Researcher: The target is a phage protein from an unclassified Geobacter, possibly just one domain of it.

Target sequence: MDLLSQDNVDQFRAAMRSVTDTFHKSPVTLRRASGEEIDLLAGLKPDDQEDYSVVHGERYVRDAHSEMVERWVVSFNRDYLAAQGLMDPETGEPLINPDDWIVIKGKRFAIIELTDRGLFRGIPILLKLIVQR

Starting antibody Fv, numbered sequentially along each chain: VH: DVQLQESGPSLVKPSQTLSLTCSVTGDSSSIKSLSWIRKFPGNRLEYMGYVNSDGETSYNPSLKSRISITRDTSKNQYYLDLNSVTTEDTATYYCANLSNGYWGQGTLVTVSA VL: DIVLTQSPATLSVTPGNSVSLSCRASQSIRSYLHWYQQKSHESPRLLIKYASTLMSGIPSRFSGSGSGTDFTLSINSVETEDFGMYFCQQNLGSLVTFGGGTKLEIK

This is the structural model for those sequences.
């Protein structure tokens, strides 16, 4: 089986979409600097930095200035984002700006990293954000 | 099934405060933020600012010394106050939710002595 | 401020013909560009979000394209109900700006 064929890539994307539709159930809001707010469902997990603590059930990690901050990993399937109109169809670029905010349970988080993940033979399937408040 | 409606005076004297209300009816749960936009004679549109679901605001820098946008969640109402108006503030004022493309009908406010 | 320049200012067309309206940004706005129609005595109607995404209920004769600084709204086979003003709007940063508009009128 040629794992780089378009049919095999399409089959993998469909399988991953089914998986992420099942498990990406955490409500978040994408808040643009312009005031636009878009409700989304994400995969949400604590940032796995080594040095962290839990305060009032919330996770905090040490930043570059030795301060404790709250960090999360927010995951989206790229095809899910496309269905929300949040992928540029000409460039394949996500329409998520580093100046945008992610709101999680009423708390506003800055986006500090945005990376492609879940690659199948170099083809990205997931978009992962590291967010911090 | 969301409707936005502007209300307030149609005539305001120079140096006074222009105060407008935006009332949201229908499925108001889909409205998380509210913007004010005005259209001058000659069809020029100017974004004035917004208030978000947390009550935080952002204003056009050209207006920031004179503008206040607020909300009353219990009434599903949003307010625009523009201080120290001049005749150059004569415009049609719209409230809008830009995320979904919902706009009110607009209200003409004339600033004249 | 990001300036949006729309051209032409006025476009005269016979119904049934196709047209293209231009919006040019003073700096890259990626695909953070939206198109509105405003007819006389009406509020603006959102046609297209993010350069090319057609809003629900908008006829398929409308389409949008472009990225970066150059954007186009196309209307295939203009109908009499399409005449009016067309505005582009950008929201890349905190300051939303609008283009000056293109008036689409009957030839």
């Amino acid at each position: 089986m040629d794992l780089l064929s378009q049919d095999n890539v399409d089959q993998f994307r469909a399988a991953m979409r089914s998986v992420t539709d099942t498990f990406h159930k955490s409500p978040v809001t994408l808040r643009r600097a312009s005031g636009e707010e878009i409700d989304l469902l994400a995969g949400l997990k604590p940032d796995d930095q080594e040095d962290y603590s839990v305060v009032h059930g919330e996770r905090y990690v040490r930043d570059a200035h030795s301060e404790m901050v709250e960090r999360w990993v927010v995951s989206f399937n790229r095809d899910y984002l496309a269905a929300q109109g949040l992928m540029d169809p000409e460039t394949g670029e996500p329409l998520i700006n580093p100046d945008d905010w992610i709101v999680i349970k009423g708390k506003r988080f800055a986006i500090i990293e945005l990376t492609d993940r879940g690659l199948f033979r170099g083809i990205p399937i997931l978009l992962k954000l590291i967010v911090q408040r | 099934d969301v409707q936005l409606q502007e209300s307030g005076p149609s005539l305001v004297k120079p140096s006074q405060t222009l105060s407008l209300t935006c009332s949201v009816t229908g499925d108001s749960s889909s409205i998380k933020s509210l913007s004010w936009i005005r259209k001058f004679p000659g069809n020029r549109l100017e974004y004035m600012g917004y208030v978000n679901s947390d009550g935080e605001t952002s204003y056009n820098p050209s207006l920031k010394s004179r503008i206040s946008i607020t909300r009353d969640t219990s009434k599903n109402q949003y307010y625009l106050d523009l201080n120290s108006v001049t005749t150059e503030d004569t415009a049609t004022y719209y409230c809008a939710n830009l995320s979904n493309g919902y706009w009110g009908q607009g209200t003409l406010v004339t600033v004249s002595a | 401020d990001i300036v949006l320049t729309q051209s032409p200012a006025t476009l005269s067309v016979t119904p049934g013909n196709s047209v293209s309206l231009s919006c040019r940004a003073s700096q890259s706005i990626r695909s953070y560009l939206h198109w509105y129609q405003q007819k006389s005595h009406e509020s603006p109607r959102l046609l297209i979000k993010y350069a090319s995404t057609l809003m629900s209920g908008i006829p398929s004769r409308f389409s949008g394209s472009g990225s970066g600084t150059d954007f186009t709204l196309s209307i295939n086979s203009v109908e009499t109900e399409d005449f009016g003003m067309y505005f582009c709007q950008q929201n890349l940063g905190s300051l939303v700006t609008f283009g000056g508009g293109t008036k689409l009128e009957i030839k």

Modeller: All structures and binding outcomes here are computed predictions, not experimental measurements.

Researcher: How does heavy N52F with light L92V stack up against the starting design?

Modeller: Far ahead in predicted binding, so it becomes the reference. In CDR-H2, heavy Asn52 only grazes target Arg31 and Glu37, whereas Phe52 packs against them and Gly35. A flat ring plausibly suits the surface that glycine leaves exposed. In CDR-L3, light Val92 makes a backbone hydrogen bond to target Asn97, which Leu92 merely brushes. Heavy Tyr50 also gains contact with target Ala33, though heavy Ser53 loses its bond to target Arg31. Either change could drive the gain.

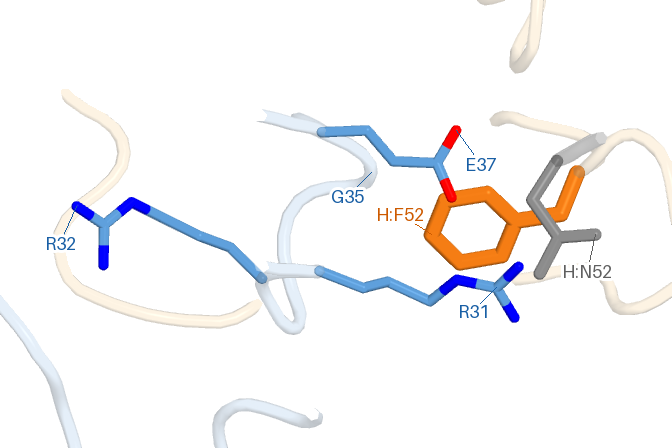
Heavy N52F beside target Arg31, Arg32, Gly35 and Glu37, with the old side chain gray, the new one orange and target residues blue. Here and below, any dashes link polar atoms that lie close in one sampled model; the text goes by what most predictions agree on, which may be fewer bonds.

Researcher: After heavy S99H with light Y32I, does the binder attach better?

Modeller: No, it is predicted to attach far less well, with no reliable pose. In the reference, heavy Ser99 in CDR-H3 hydrogen-bonds to the backbone of target Glu37. Light Tyr32 in CDR-L1 packs against target Arg32 and Leu95, and bonds to Arg32, Asn97 and the backbone of Leu95 and Ile96. Isoleucine has neither ring nor hydroxyl to do that job, though histidine may contribute to the loss.

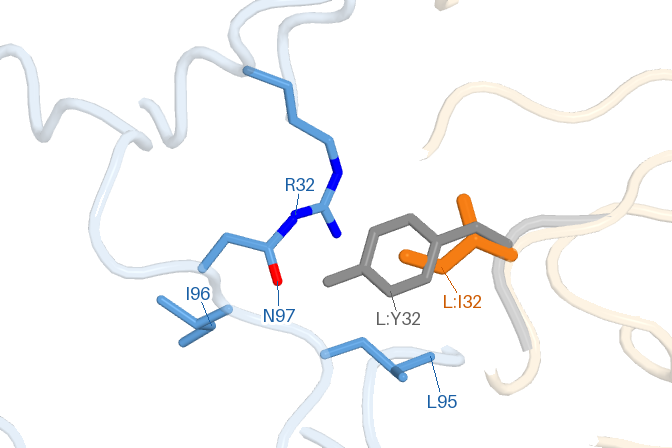
Light Y32I, overlaid on the reference pose, with target Arg32, Leu95, Ile96 and Asn97.

Researcher: Would heavy E56V with light T53N/G93N outcompete the reference?

Modeller: Yes, the prediction suggests so, and this becomes the reference. Light Asn53 in CDR-L2 hydrogen-bonds to the backbone of target Gly85, which threonine hardly reaches. Heavy Val56 gives up the glutamate's salt bridge to target Arg108, so that pairing appears dispensable. Light Asn93 only skims target Ser34. With a bond gained and a bridge lost, the contacts don't fully explain the improvement.

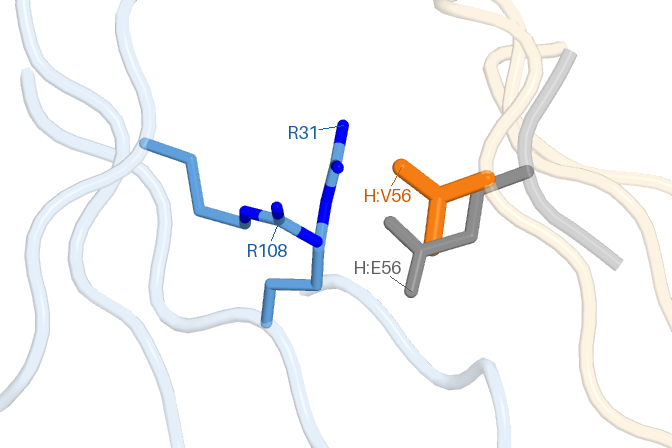
Heavy E56V near target Arg31 and Arg108.

Researcher: Could heavy F52L/S99F give a tighter hold?

Modeller: No, the modelled hold is looser. Heavy Leu52 still packs on target Arg31 and Gly35 but no longer on Glu37. Heavy Phe99 lies against target Ser34 and Glu36, without serine's bond to the Glu37 backbone. Heavy Ser33 also loses its bond to the target Gly35 backbone. The new greasy contacts apparently don't repay these losses.

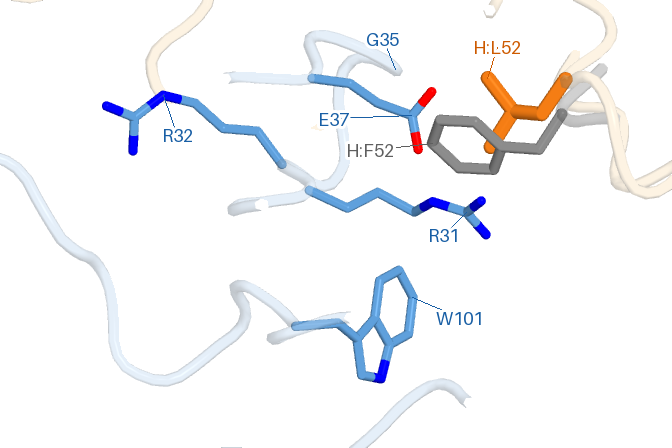
Heavy F52L with target Arg31, Arg32, Gly35, Glu37 and Trp101.

Researcher: Rank light Y32M/Y50Q against the reference: which binds more strongly?

Modeller: The reference, by prediction. Light Met32 keeps the packing on target Arg32 and Leu95 but drops the tyrosine's hydrogen bonds. Light Tyr50, in CDR-L2, bonds to target Arg32 and Glu36 and packs against them, Ile38, Leu86 and Leu95; Gln50 manages only a bond to the Gly85 backbone. This mixed polar and hydrophobic patch probably suits tyrosine, which offers both kinds of chemistry.

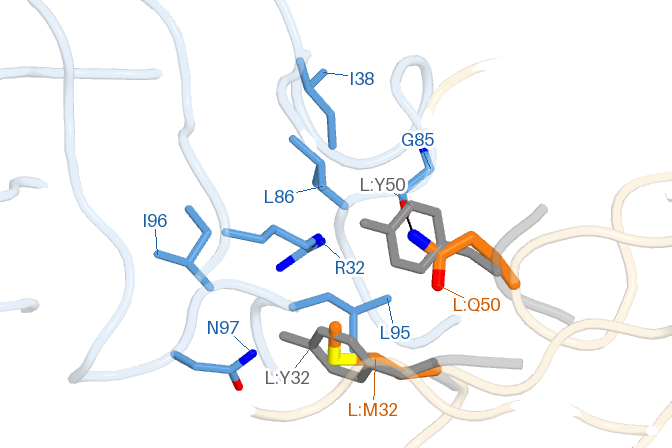
Light Y32M/Y50Q with target Arg32, Ile38, Gly85, Leu86, Leu95, Ile96 and Asn97.

Researcher: With heavy S33N and light Y50L, does the binder become less sticky toward the target?

Modeller: Yes, it is predicted to be much less sticky. Heavy Asn33 in CDR-H1 preserves the bond to the target Gly35 backbone, but light Leu50 packs only on target Leu95. Bonds from heavy Tyr47 to the target Ser34 backbone and from light Tyr32 to target Arg32 also disappear. Losing light Tyr50 is the likelier cause, although it isn't isolated.

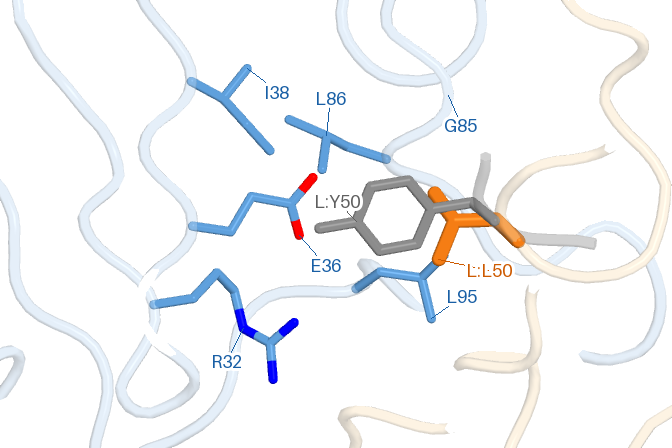
Light Y50L with target Arg32, Glu36, Ile38, Gly85, Leu86 and Leu95.

Researcher: Where does light R30S/N53S stand against the reference?

Modeller: Roughly level in predicted binding, so the reference stays. Light Arg30 in CDR-L1 bonds to target Asn97, while Ser30 only brushes Asp88 and Leu95. Light Ser53 gives up the bond to target Gly85. Neither bond seems essential, which cautions against crediting light Asn53 for the earlier gain.

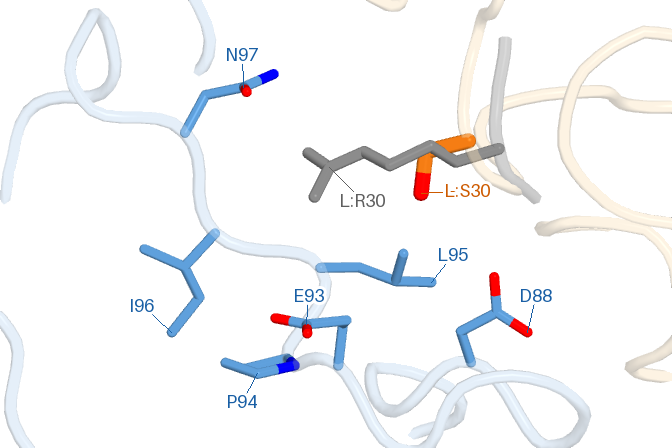
Light R30S with target Asp88, Glu93, Pro94, Leu95, Ile96 and Asn97.

Researcher: Does light R30H/V96S make the binder attach better?

Modeller: No, predicted attachment is about as before, and the reference is kept. Light His30 also loses the bond to target Asn97, just grazing Asp88 and Glu93. In CDR-L3, light Ser96 loses valine's faint contact with target Ser34. Target Arg32 trades its hydrogen bonds with light Tyr32 and Tyr50 for bonds with light Asn91, which may compensate. Light position 30 again looks tolerant.

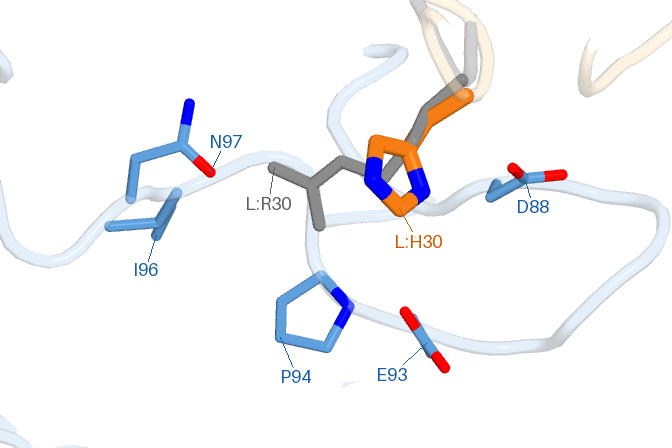
Light R30H with target Asp88, Glu93, Pro94, Ile96 and Asn97.

Researcher: Would heavy D54Q with light N53H beat the reference to the target?

Modeller: No, it is expected to lose heavily, and no dependable pose emerges. Heavy Asp54 in CDR-H2 forms a salt bridge with target Arg31, which neutral glutamine cannot. Light position 53 tolerates losing its bond to target Gly85, so I suspect the missing charge, though the bulkier histidine could also interfere.

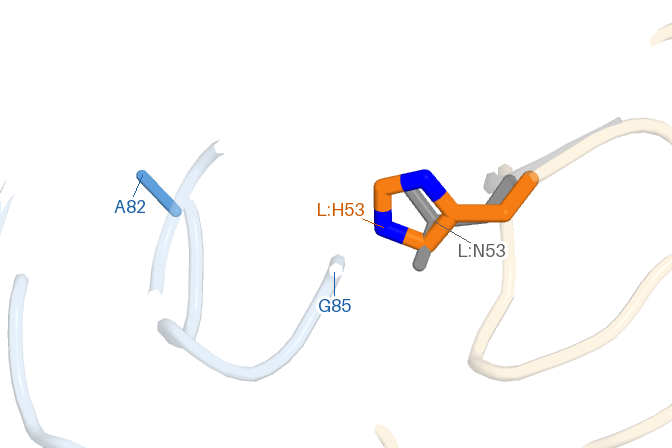
Light N53H, overlaid on the reference pose, near target Ala82 and Gly85.

Researcher: Could heavy S33Q/S99R with light Y32W tighten the hold?

Modeller: No, the computed hold is far looser, and the binder cannot be placed with confidence. In the reference, these heavy serines bond to the backbone of target Gly35 and Glu37, where long side chains may not fit. Tryptophan keeps an aromatic ring at light position 32 but is larger and lacks the hydroxyl. Any of these changes could be responsible.

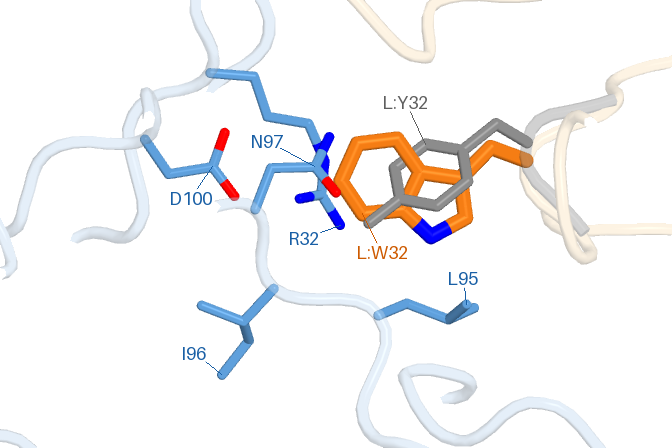
Light Y32W, overlaid on the reference pose, with target Arg32, Leu95, Ile96, Asn97 and Asp100.

Researcher: Which binds more strongly, the reference or heavy S58G with light S31A?

Modeller: The variant appears stronger in the prediction and becomes the reference. Light Ser31 in CDR-L1 packs on target Leu95; Ala31 keeps that and adds Asp88, so a small nonpolar group may sit comfortably there. Heavy position 58 makes no lasting target contact with either residue. Any effect of the glycine is presumably indirect, and the two changes can't be separated.

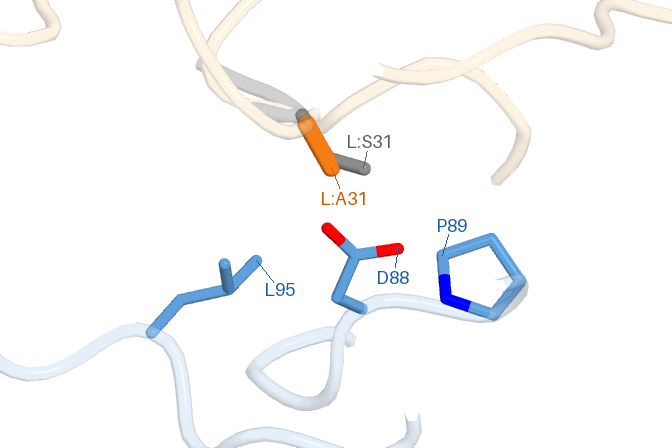
Light S31A with target Asp88, Pro89 and Leu95.

Researcher: Is the binder less sticky with heavy K32V/D54S?

Modeller: Yes, far less by prediction, with no trustworthy pose. In the reference, heavy Lys32 in CDR-H1 forms a salt bridge with target Asp39, as heavy Asp54 does with target Arg31. Valine and serine are uncharged, so the variant probably loses complementary charges that help position the heavy chain.

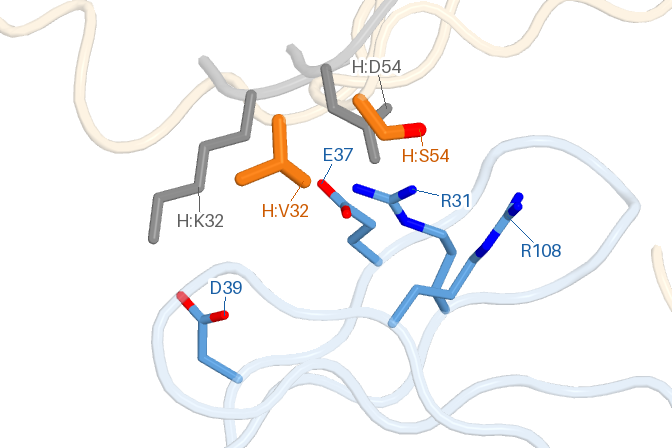
Heavy K32V/D54S, overlaid on the reference pose, with target Arg31, Glu37, Asp39 and Arg108.

Researcher: How does heavy S33T/D54W compare with the reference?

Modeller: Far behind in predicted binding, and its placement is uncertain. Heavy Thr33 keeps a hydroxyl that might bond to the target Gly35 backbone, but adds a branch. Heavy Trp54 puts a bulky neutral ring where aspartate pairs with target Arg31. That more drastic change is the likelier cause.

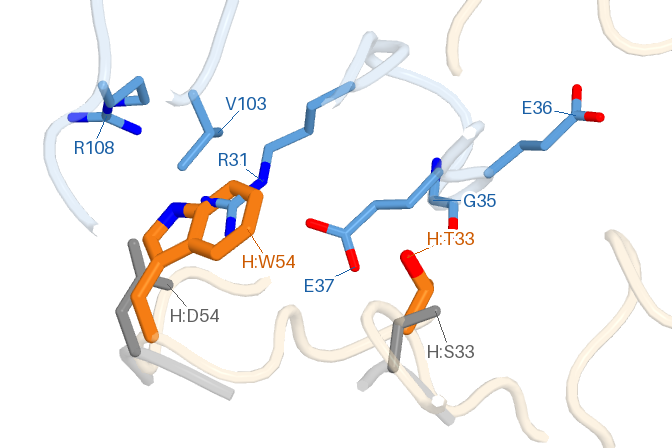
Heavy S33T/D54W, overlaid on the reference pose, with target Arg31, Gly35, Glu36, Glu37, Val103 and Arg108.

Researcher: After heavy D54Y with light Y32Q/N91D, does it attach better?

Modeller: No, predicted attachment is far weaker, without a credible pose. The changes remove the heavy chain's charge pairing with target Arg31 and the light chain's ring against target Arg32 and Leu95. Light Asn91 in CDR-L3 bonds to target Ser34 and Glu36, and aspartate there could repel that glutamate. The blame can't be divided among them.

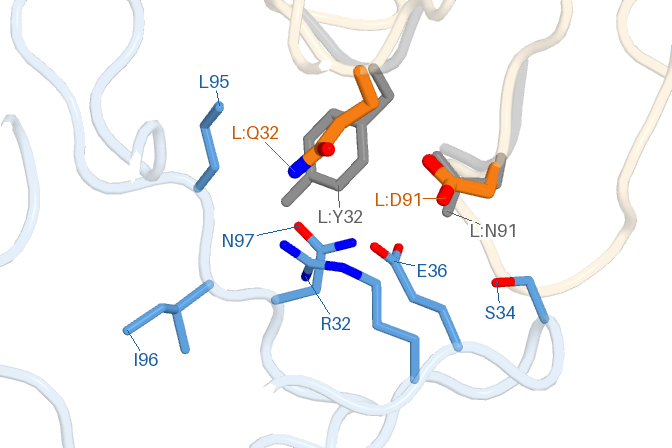
Light Y32Q/N91D, overlaid on the reference pose, with target Arg32, Ser34, Glu36, Leu95, Ile96 and Asn97.

Researcher: Which design is best overall?

Modeller: The one carrying heavy N52F/E56V/S58G and light S31A/T53N/L92V/G93N. Its predicted binding is far better than the starting design's, and its modelled interface is confident.

Its sequence: VH: DVQLQESGPSLVKPSQTLSLTCSVTGDSSSIKSLSWIRKFPGNRLEYMGYVFSDGVTGYNPSLKSRISITRDTSKNQYYLDLNSVTTEDTATYYCANLSNGYWGQGTLVTVSA VL: DIVLTQSPATLSVTPGNSVSLSCRASQSIRAYLHWYQQKSHESPRLLIKYASNLMSGIPSRFSGSGSGTDFTLSINSVETEDFGMYFCQQNVNSLVTFGGGTKLEIK

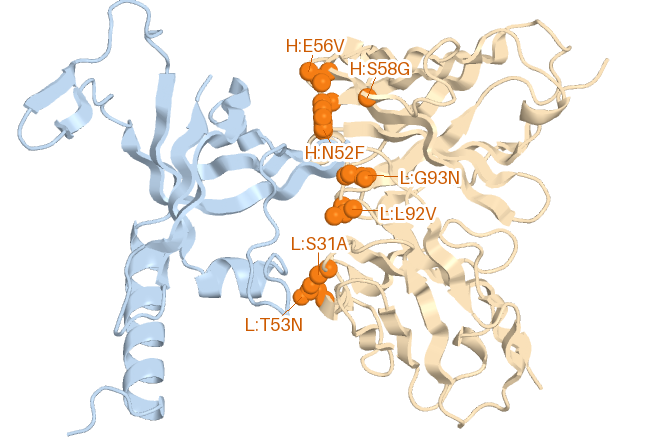
The whole final complex, target pale blue and binder pale orange, with side chains that differ from the start as orange spheres.

Researcher: What does this target want from a binder?

Modeller: The predictions favor gripping the target's strands and turn from Arg31 to Asp39, along with its loop from Gly85 to Asn97. On the heavy chain, they favor phenylalanine at 52 over target Gly35, small serines at 33 and 99 bonding to the target backbone, and Asp54 and Lys32 opposite target Arg31 and Asp39. On the light chain, they favor tyrosines at 32 and 50, combining packing with hydrogen bonds around target Arg32 and Leu95. The best design also has light Ala31 and Val92, with light Asn91 and Lys49 meeting target Glu36. Light positions 30 and 96 seem more forgiving, and heavy 56 needs no charge.

The predictions argue against neutralizing heavy Asp54, enlarging heavy Ser33 or Ser99, or replacing light Tyr32 or Tyr50. Every variant doing so fares worse, though always alongside other changes, so each position's importance remains an inference.